# Fitting a helical minibinder to Celp0028

The site on the Celp0028 effector-like protein poses a mixed chemical problem. Its strands present hydrophobic side chains beside polar backbone groups, with charged residues nearby. A binder has to cover the greasy surface while compensating any polar group it takes out of water. Ours is a helical minibinder of 94 residues.

Target sequence: MYLAPFIGFALASTCATVSASALIPRALSVDEMLAFVDGEIQVVNKAAYLTETDNLMPPPNFTHSLHNRDTFDSSLVKRDCKRKQDIIVSTNIQRFLGDDVPMSTAIKADSTDVTIAVTDGYEIGNSITTSTTGSLNFFSEMLGISFGVEKGRTWTSSYSTAYTFTVPKGKYGVVVSNLWTNRHEGYKMTGCVGEVGEKISYSSDSYESGEYSKLSWPKGTISICISEEYPVKKCRGDGFVDS

Starting binder: SKAREEIIEILFELQLYVVEVMEDEEPDEEANKKVEKLFKELRNKLKNYFKDEEKKKEALKLLKELYEIYKANDNDDESIDKARIIVQKIIELL

A model of the two together, with the target as the first chain:
Amino acid sequence: MYLAPFIGFALASTCATVSASALIPRALSVDEMLAFVDGEIQVVNKAAYLTETDNLMPPPNFTHSLHNRDTFDSSLVKRDCKRKQDIIVSTNIQRFLGDDVPMSTAIKADSTDVTIAVTDGYEIGNSITTSTTGSLNFFSEMLGISFGVEKGRTWTSSYSTAYTFTVPKGKYGVVVSNLWTNRHEGYKMTGCVGEVGEKISYSSDSYESGEYSKLSWPKGTISICISEEYPVKKCRGDGFVDS
Amino acid sequence: SKAREEIIEILFELQLYVVEVMEDEEPDEEANKKVEKLFKELRNKLKNYFKDEEKKKEALKLLKELYEIYKANDNDDESIDKARIIVQKIIELL
Repeated sequence: MYLAPFIGFALASTCATVSASALIPRALSVDEMLAFVDGEIQVVNKAAYLTETDNLMPPPNFTHSLHNRDTFDSSLVKRDCKRKQDIIVSTNIQRFLGDDVPMSTAIKADSTDVTIAVTDGYEIGNSITTSTTGSLNFFSEMLGISFGVEKGRTWTSSYSTAYTFTVPKGKYGVVVSNLWTNRHEGYKMTGCVGEVGEKISYSSDSYESGEYSKLSWPKGTISICISEEYPVKKCRGDGFVDS
Repeated sequence: SKAREEIIEILFELQLYVVEVMEDEEPDEEANKKVEKLFKELRNKLKNYFKDEEKKKEALKLLKELYEIYKANDNDDESIDKARIIVQKIIELL
């Protein structure tokens, strides 16, 4: 009886593979999200997490207004400008949980609930918006020097089944992320002695890296956004996801 | 804030003047008088601005370093860059 011991251990191994059903990817419901709690990824109640987070760090409630209008008080004698000078000034620094960004295509669950995962090729990166595109390199360099913002830092999603997300029967669903956003707003001052100086507005959003069970992505949340219709309306923010 | 913006504008004006004077081939008494006035004004405003004593100490130290660059009157690119960096550091404390 060559394999009698192996048959016994194989049955025990089969019992261990029943414990592997505990390895079935955790399928998050519509009421759940992945979030960082005490530096670790956890499954949390979505409504409770968002309510607490928005109470502590409310999202901005207005669209950033860029303007390129201001003067320095100058009672100075006009002099020839040999070298213009530039500085960066931050007027507002915020940290908040951002609006929905896509991490999958939208799908429709027809006759039964389905699960979907994070898919490849969704990009997010540190960004700069300015009224004058000629100033982008200045802002990129100075945000790095002054605030530690990585120049040109980007993330790209990759396929992961460590977590899956439930789309209820008859609904559309899309995997979304809400990112912890560091927003700097302000201006570049530029000028010379005896000349009217300029303020050139900017806004910068930057992110910090997180690890979601081997997915490298900015720190934030990942969850499912459900809609009765396509395109899927953002669950957090204005407009549509991936439309 | 209004106080923060006033300090930044004075600080940038000071930077512009320091660079201009450092690039002058001939002394300009009016420009140097203006620079000295700006340094005195800015020192007083920085003293009154900060509640945090460590930030106040650092800002005044940086302002003194900027004054030393101005008095050294070297017109090379390194000195002008140092002046700008000092101004930027003071702004970061505000």

Every structure and effect on binding here comes from computation, not experiment. Each design is built from, and compared with, the current lead, the best design so far. Residues belong to the binder unless introduced as the target's.

## 1. E9→W/E13→V/L16→F/V19→L

In helix 1, E9 forms a salt bridge with target K199, E13 touches target L76, L16 covers target Q85, G191 and C192, and V19 meets target Q85. The predicted effect of these mutations on binding is unfavorable.

All four replacements find contacts, but F16 trades target G191 for V193, and the salt bridges of E9 and D77 disappear. The ring may fit less well than leucine, although its effect is not isolated.

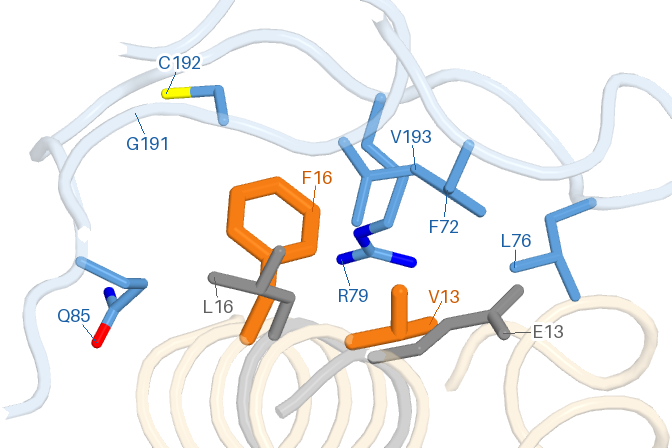
L16→F/E13→V near target L76, Q85 and V193, with old side chains gray, new ones orange and target residues blue. Throughout, dashed lines are the polar contacts of just the one model drawn; the text follows the consensus of the predictions, so the two can differ.

## 2. F12→D/E13→Q/E23→A/Q88→L

F12 lies across a patch including target I87 and M189, E13 touches target L76, and E23 pairs with target R83. In helix 4, Q88 hydrogen-bonds to the backbone of target I88. So mutated, the binder is expected to bind far less strongly.

No reliable pose emerges. Plausibly, aspartate is costly to bury on hydrophobic surface, and leucine cannot replace glutamine's hydrogen bond.

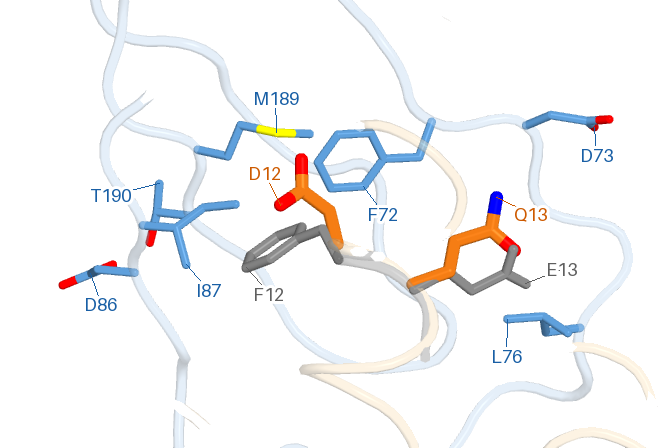
F12→D/E13→Q laid onto the earlier pose, near target L76, I87 and M189.

## 3. E13→F/Q15→L/K61→R/E92→N

E13 rests on target L76, Q15 hydrogen-bonds to target Q85, and E92 to target S146. K61, in helix 3, has no lasting contact. These mutations leave the modelled hold tighter, and all four are carried forward.

F13 reaches target F72 and S74, L15 lies against target Q85, and N92 keeps the hydrogen bond. Added nonpolar contact or reduced negative charge may help, but the credit cannot be divided.

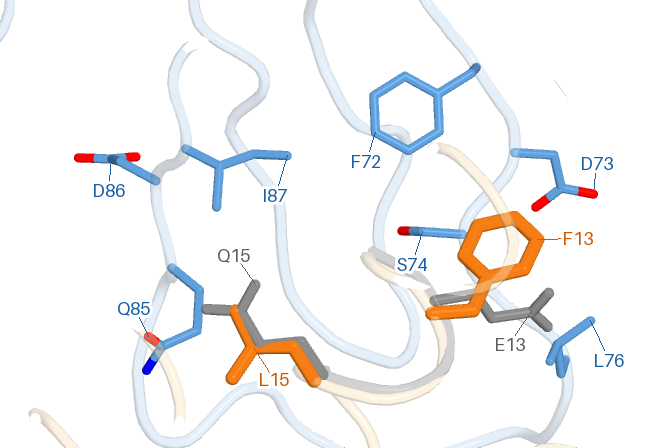
E13→F/Q15→L near target F72, S74 and Q85.

## 4. I10→M/D77→E/I80→Y/I85→M

In helix 4, D77 pairs with target R83 and I80 leans on the same arginine. I10 and I85 make no stable contact. In this variant, the predicted hold is stronger, and it becomes the current lead.

E77 keeps the salt bridge, Y80 lies against target R83, and M85 reaches target M142. R84 gains a hydrogen bond to the backbone of target D86, and F12 exchanges target G191 for V196. Fuller engagement of helix 4 is a likely explanation.

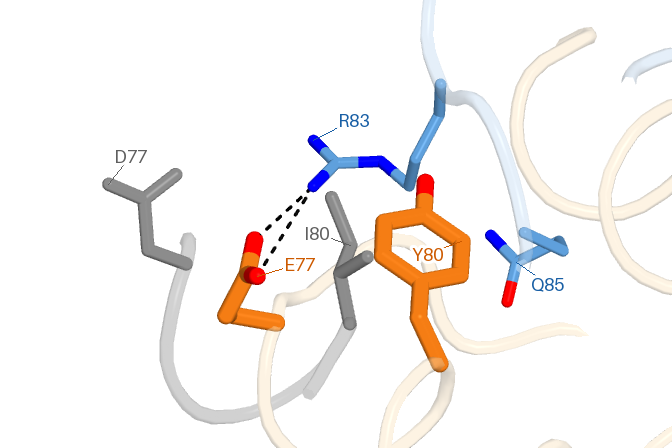
I80→Y/D77→E near target R83 and Q85.

## 5. I8→A/F13→E/N73→G/Q88→N

In the current lead, I8 touches target V89, F13 now touches target V196, and loop residue N73 has no steady partner. Q88 contacts target I87, I88 and M142. With these mutations installed, the binder is predicted to be far inferior.

A8 only grazes target M189, and E13 loses contact. N88 keeps the backbone hydrogen bond but packs only against target I87. Shortening positions 8 and 88 probably leaves the strand poorly covered.

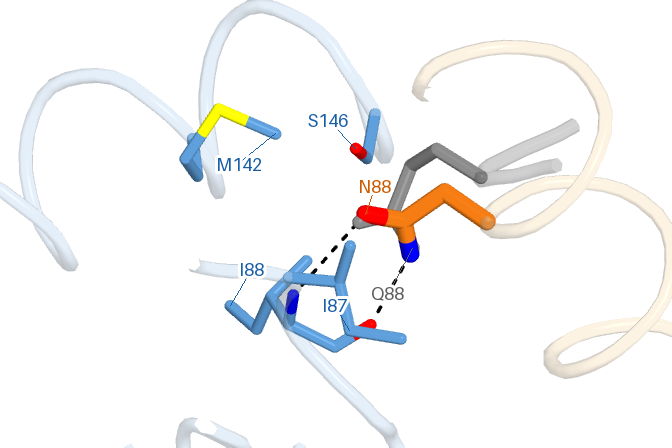
Q88→N near target I87, I88 and M142.

## 6. E9→I/F13→Y/E20→W/K34→H

E9 and E20 pair with target K199 and R79, respectively. F13 touches target V196, and K34, in helix 2, meets target L76. The expected effect is that binding gets neither much stronger nor much weaker.

Both salt bridges go, while W20 spreads over target V77, R79 and V193, and Y13 meets target F72. Either the new packing compensates or these ion pairs contribute little, as is common near water.

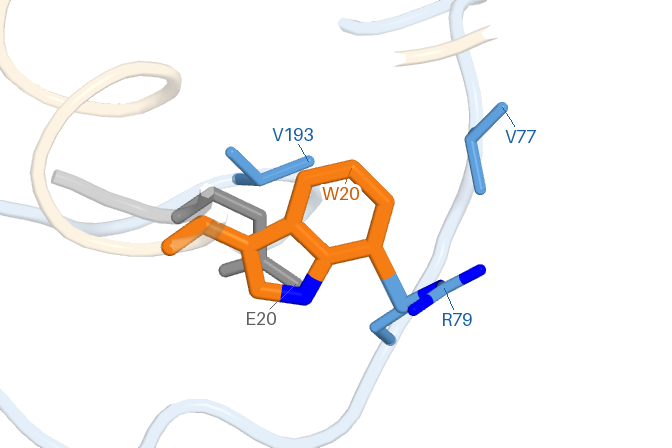
E20→W near target V77, R79 and V193.

## 7. E9→L/F13→K/K34→M/R84→K

E9, F13 and K34 contact target K199, V196 and L76, respectively, and R84 bonds to the backbone of target D86. The computed verdict on binding is roughly neutral.

L9 meets target F72, and K13 hydrogen-bonds to the backbone of target D73. K84 keeps its backbone bond and adds a salt bridge to target D86. These gains may simply offset the contacts surrendered.

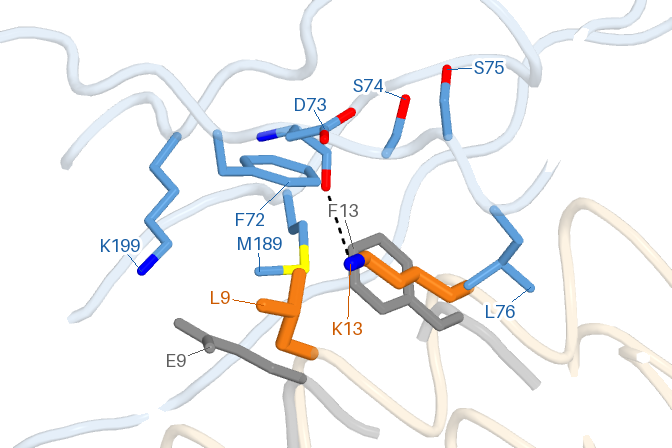
F13→K/E9→L near target F72, D73 and K199.

## 8. E6→V/I8→M/M10→F/E20→W

E6 and M10 lack steady contacts, I8 sits on target V89, and E20 engages target R79 and V193. Mutated this way, the binder is predicted to bind less strongly.

M8 still touches target V89, while W20 retains only target V193. The E9 salt bridge and R84 hydrogen bond vanish. Since design 6 tolerates W20, losing branched isoleucine is a suspect, though the tryptophan also sits differently here.

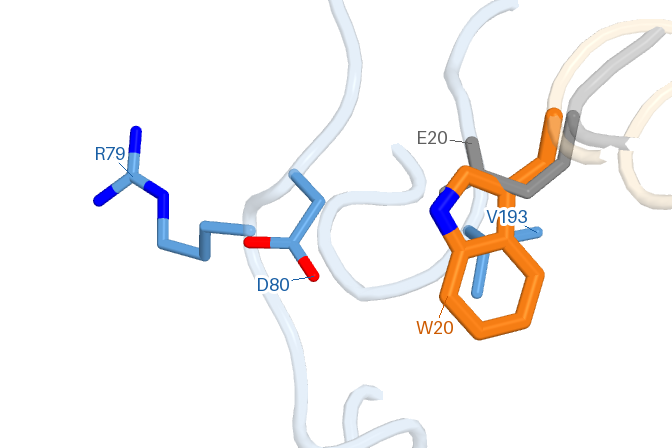
E20→W near target R79, D80 and V193.

## 9. E5→L/L16→Q/A31→Y/Q88→Y

E5 brushes target L66, and A31 has no regular partner. L16 covers target Q85, G191 and C192, while Q88 bonds to the backbone of target I88. These mutations leave the modelled hold far looser.

The binder cannot be placed with confidence. A polar group at 16 and a bulky ring at 88 could each disrupt a close fit.

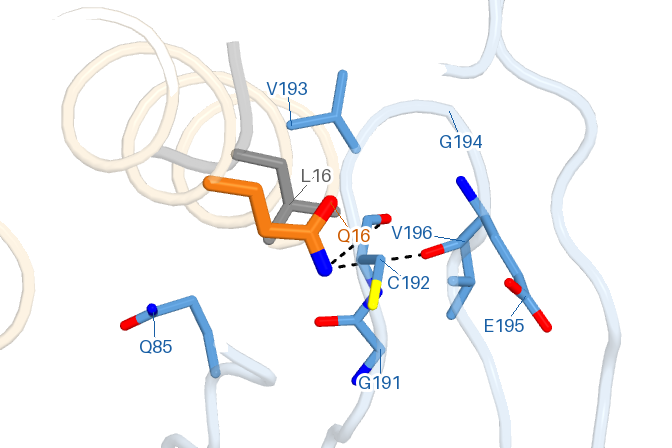
L16→Q near target Q85, G191 and C192.

## 10. K2→G/I8→T/L15→F/E77→D

I8, L15 and E77 contact target V89, Q85 and R83, respectively, while K2 makes no lasting contact. In this variant, the predicted hold is weaker.

The replacements keep those partners, so their own contacts do not explain the result. Elsewhere, M85 leaves target M142 and Q88 leaves target I87, suggesting that helix 4 is less well seated.

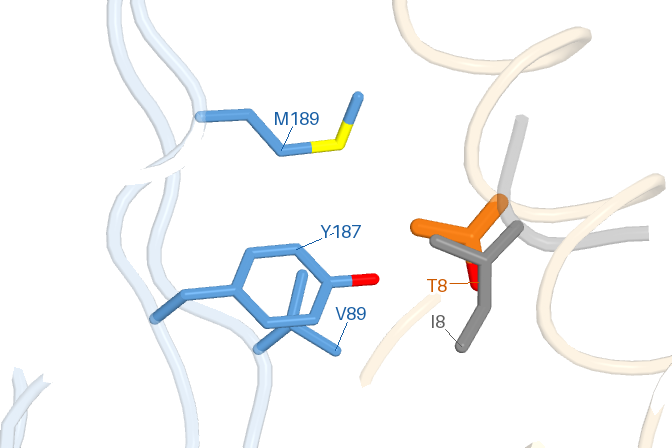
I8→T near target V89, Y187 and M189.

## 11. F12→V/F13→I/E77→Q/Q88→T

F12 spans target Q85, I87, M189, T190 and V196, the last shared with F13. E77 pairs with target R83, and Q88 bonds to target I88. With these mutations installed, the binder is expected to prove far inferior.

The pose shifts, putting V12 against target V89, Y187 and M189. Q77 loses the salt bridge and T88 the backbone bond. Smaller side chains at 12 and 88 may no longer hold the helices in place.

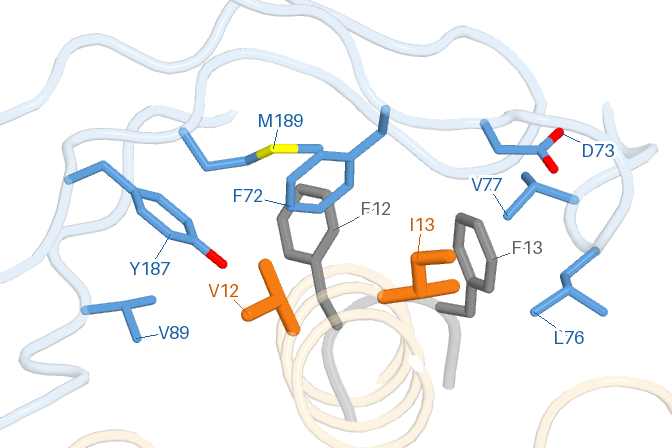
F12→V/F13→I near target F72, V89, Y187 and M189.

## 12. K2→D/E5→Y/L16→Y/Y17→N

K2 has no steady partner, and E5 skims target L66. L16 lies on target Q85, G191 and C192, and Y17 on target V193. The predicted effect is that binding gets much weaker.

Y5 meets target T91, and Y16 gains contacts, including a hydrogen bond to the backbone of target R83, but N17 hardly reaches target V193. Crowding at 16 or lost coverage at 17 may outweigh the additions.

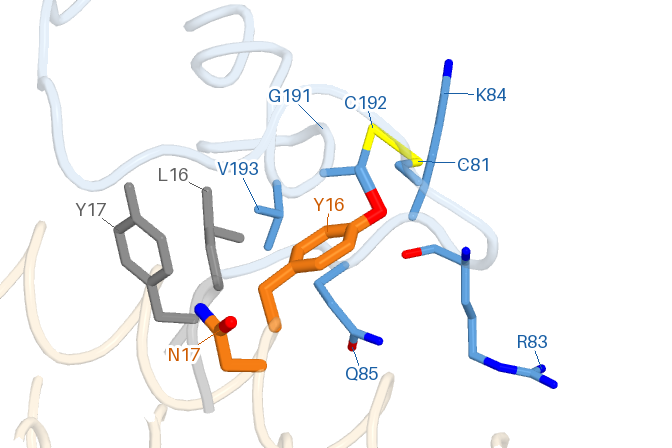
L16→Y/Y17→N near target R83, Q85 and V193.

## 13. E5→Y/E23→D/D28→L/R84→K

E5 grazes target L66, E23 pairs with target R83, loop residue D28 pairs with target R79, and R84 bonds to target D86. The computed call on binding is about neutral.

The salt bridges at 23 and 28 go, while K84 adds one to target D86 and Y5 reaches target T91. The losses may be cheap because E77 and E20 still pair with those arginines.

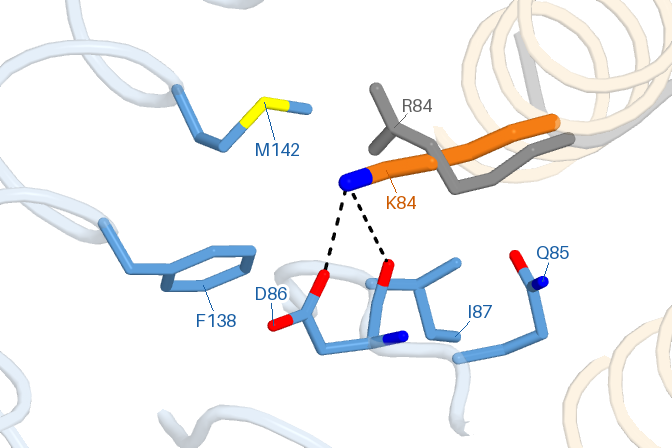
R84→K near target Q85, D86 and I87.

## 14. K2→G/F12→V/V19→E/E20→Y

F12 covers the patch around target I87 and M189, V19 touches target R83 and Q85, and E20 pairs with target R79. K2 lacks a stable contact. So mutated, the binder is predicted to bind far less strongly.

There is no trustworthy pose to inspect. F12→V recurs from design 11, which suggests the missing ring matters, although neither design isolates it.

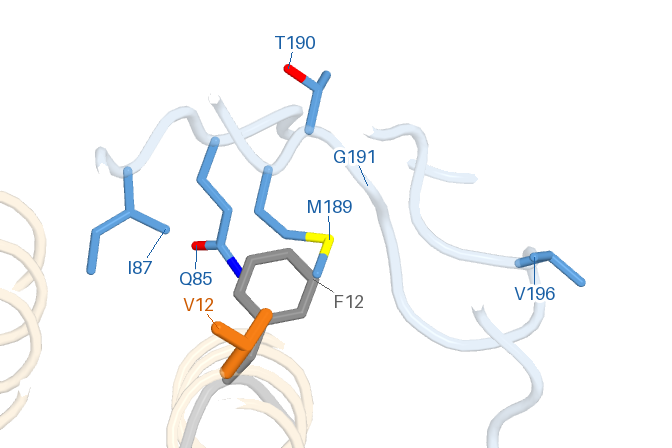
F12→V near target I87, M189 and V196.

## 15. E9→F/F13→E/E25→D/K34→M

E9, F13 and K34 contact target K199, V196 and L76, respectively, while loop residue E25 has no steady partner. These mutations leave the modelled hold about as it was.

F9 finds target F72, while E13 and M34 make no lasting contact. Position 13 thus appears permissive, which points to the other mutations in design 5 and cautions against crediting F13 for design 3.

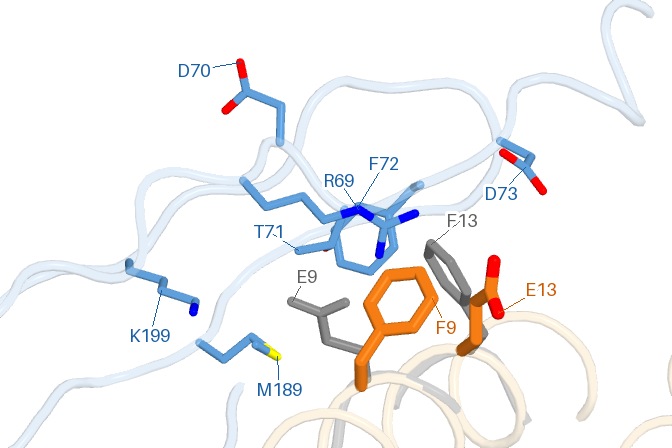
E9→F/F13→E near target F72, M189 and K199.

## What this target wants

The best overall is design 4, predicted to bind far better than the start. It carries E13→F/Q15→L/K61→R/E92→N and I10→M/D77→E/I80→Y/I85→M.

Final binder: SKAREEIIEMLFFLLLYVVEVMEDEEPDEEANKKVEKLFKELRNKLKNYFKDEEKKKEALRLLKELYEIYKANDNDEESYDKARMIVQKIINLL

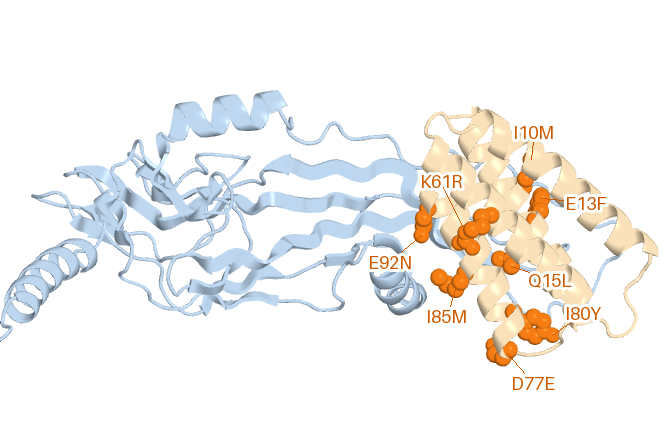
The final complex, with the target pale blue, the binder pale orange and side chains that differ from the start as orange spheres.

The predictions favor a closely fitted hydrophobic face on helix 1: branched I8 on target V89, aromatic F12 over target I87 and M189, medium-sized L16 against target G191 and C192, and Y17 on target V193. On helix 4, they favor glutamine at 88, long enough to pack while bonding to the backbone of target I88. The favored set also includes E77 and Y80 at target R83, M85 on target M142, and arginine or lysine at 84 beside target D86.

Positions 9, 13 and 34 accept varied chemistry, and several salt bridges appear expendable. The predictions argue against shrinking F12, making L16 aromatic or polar, and replacing I8 or Q88. Because the mutations always come in groups, each of these preferences is an inference.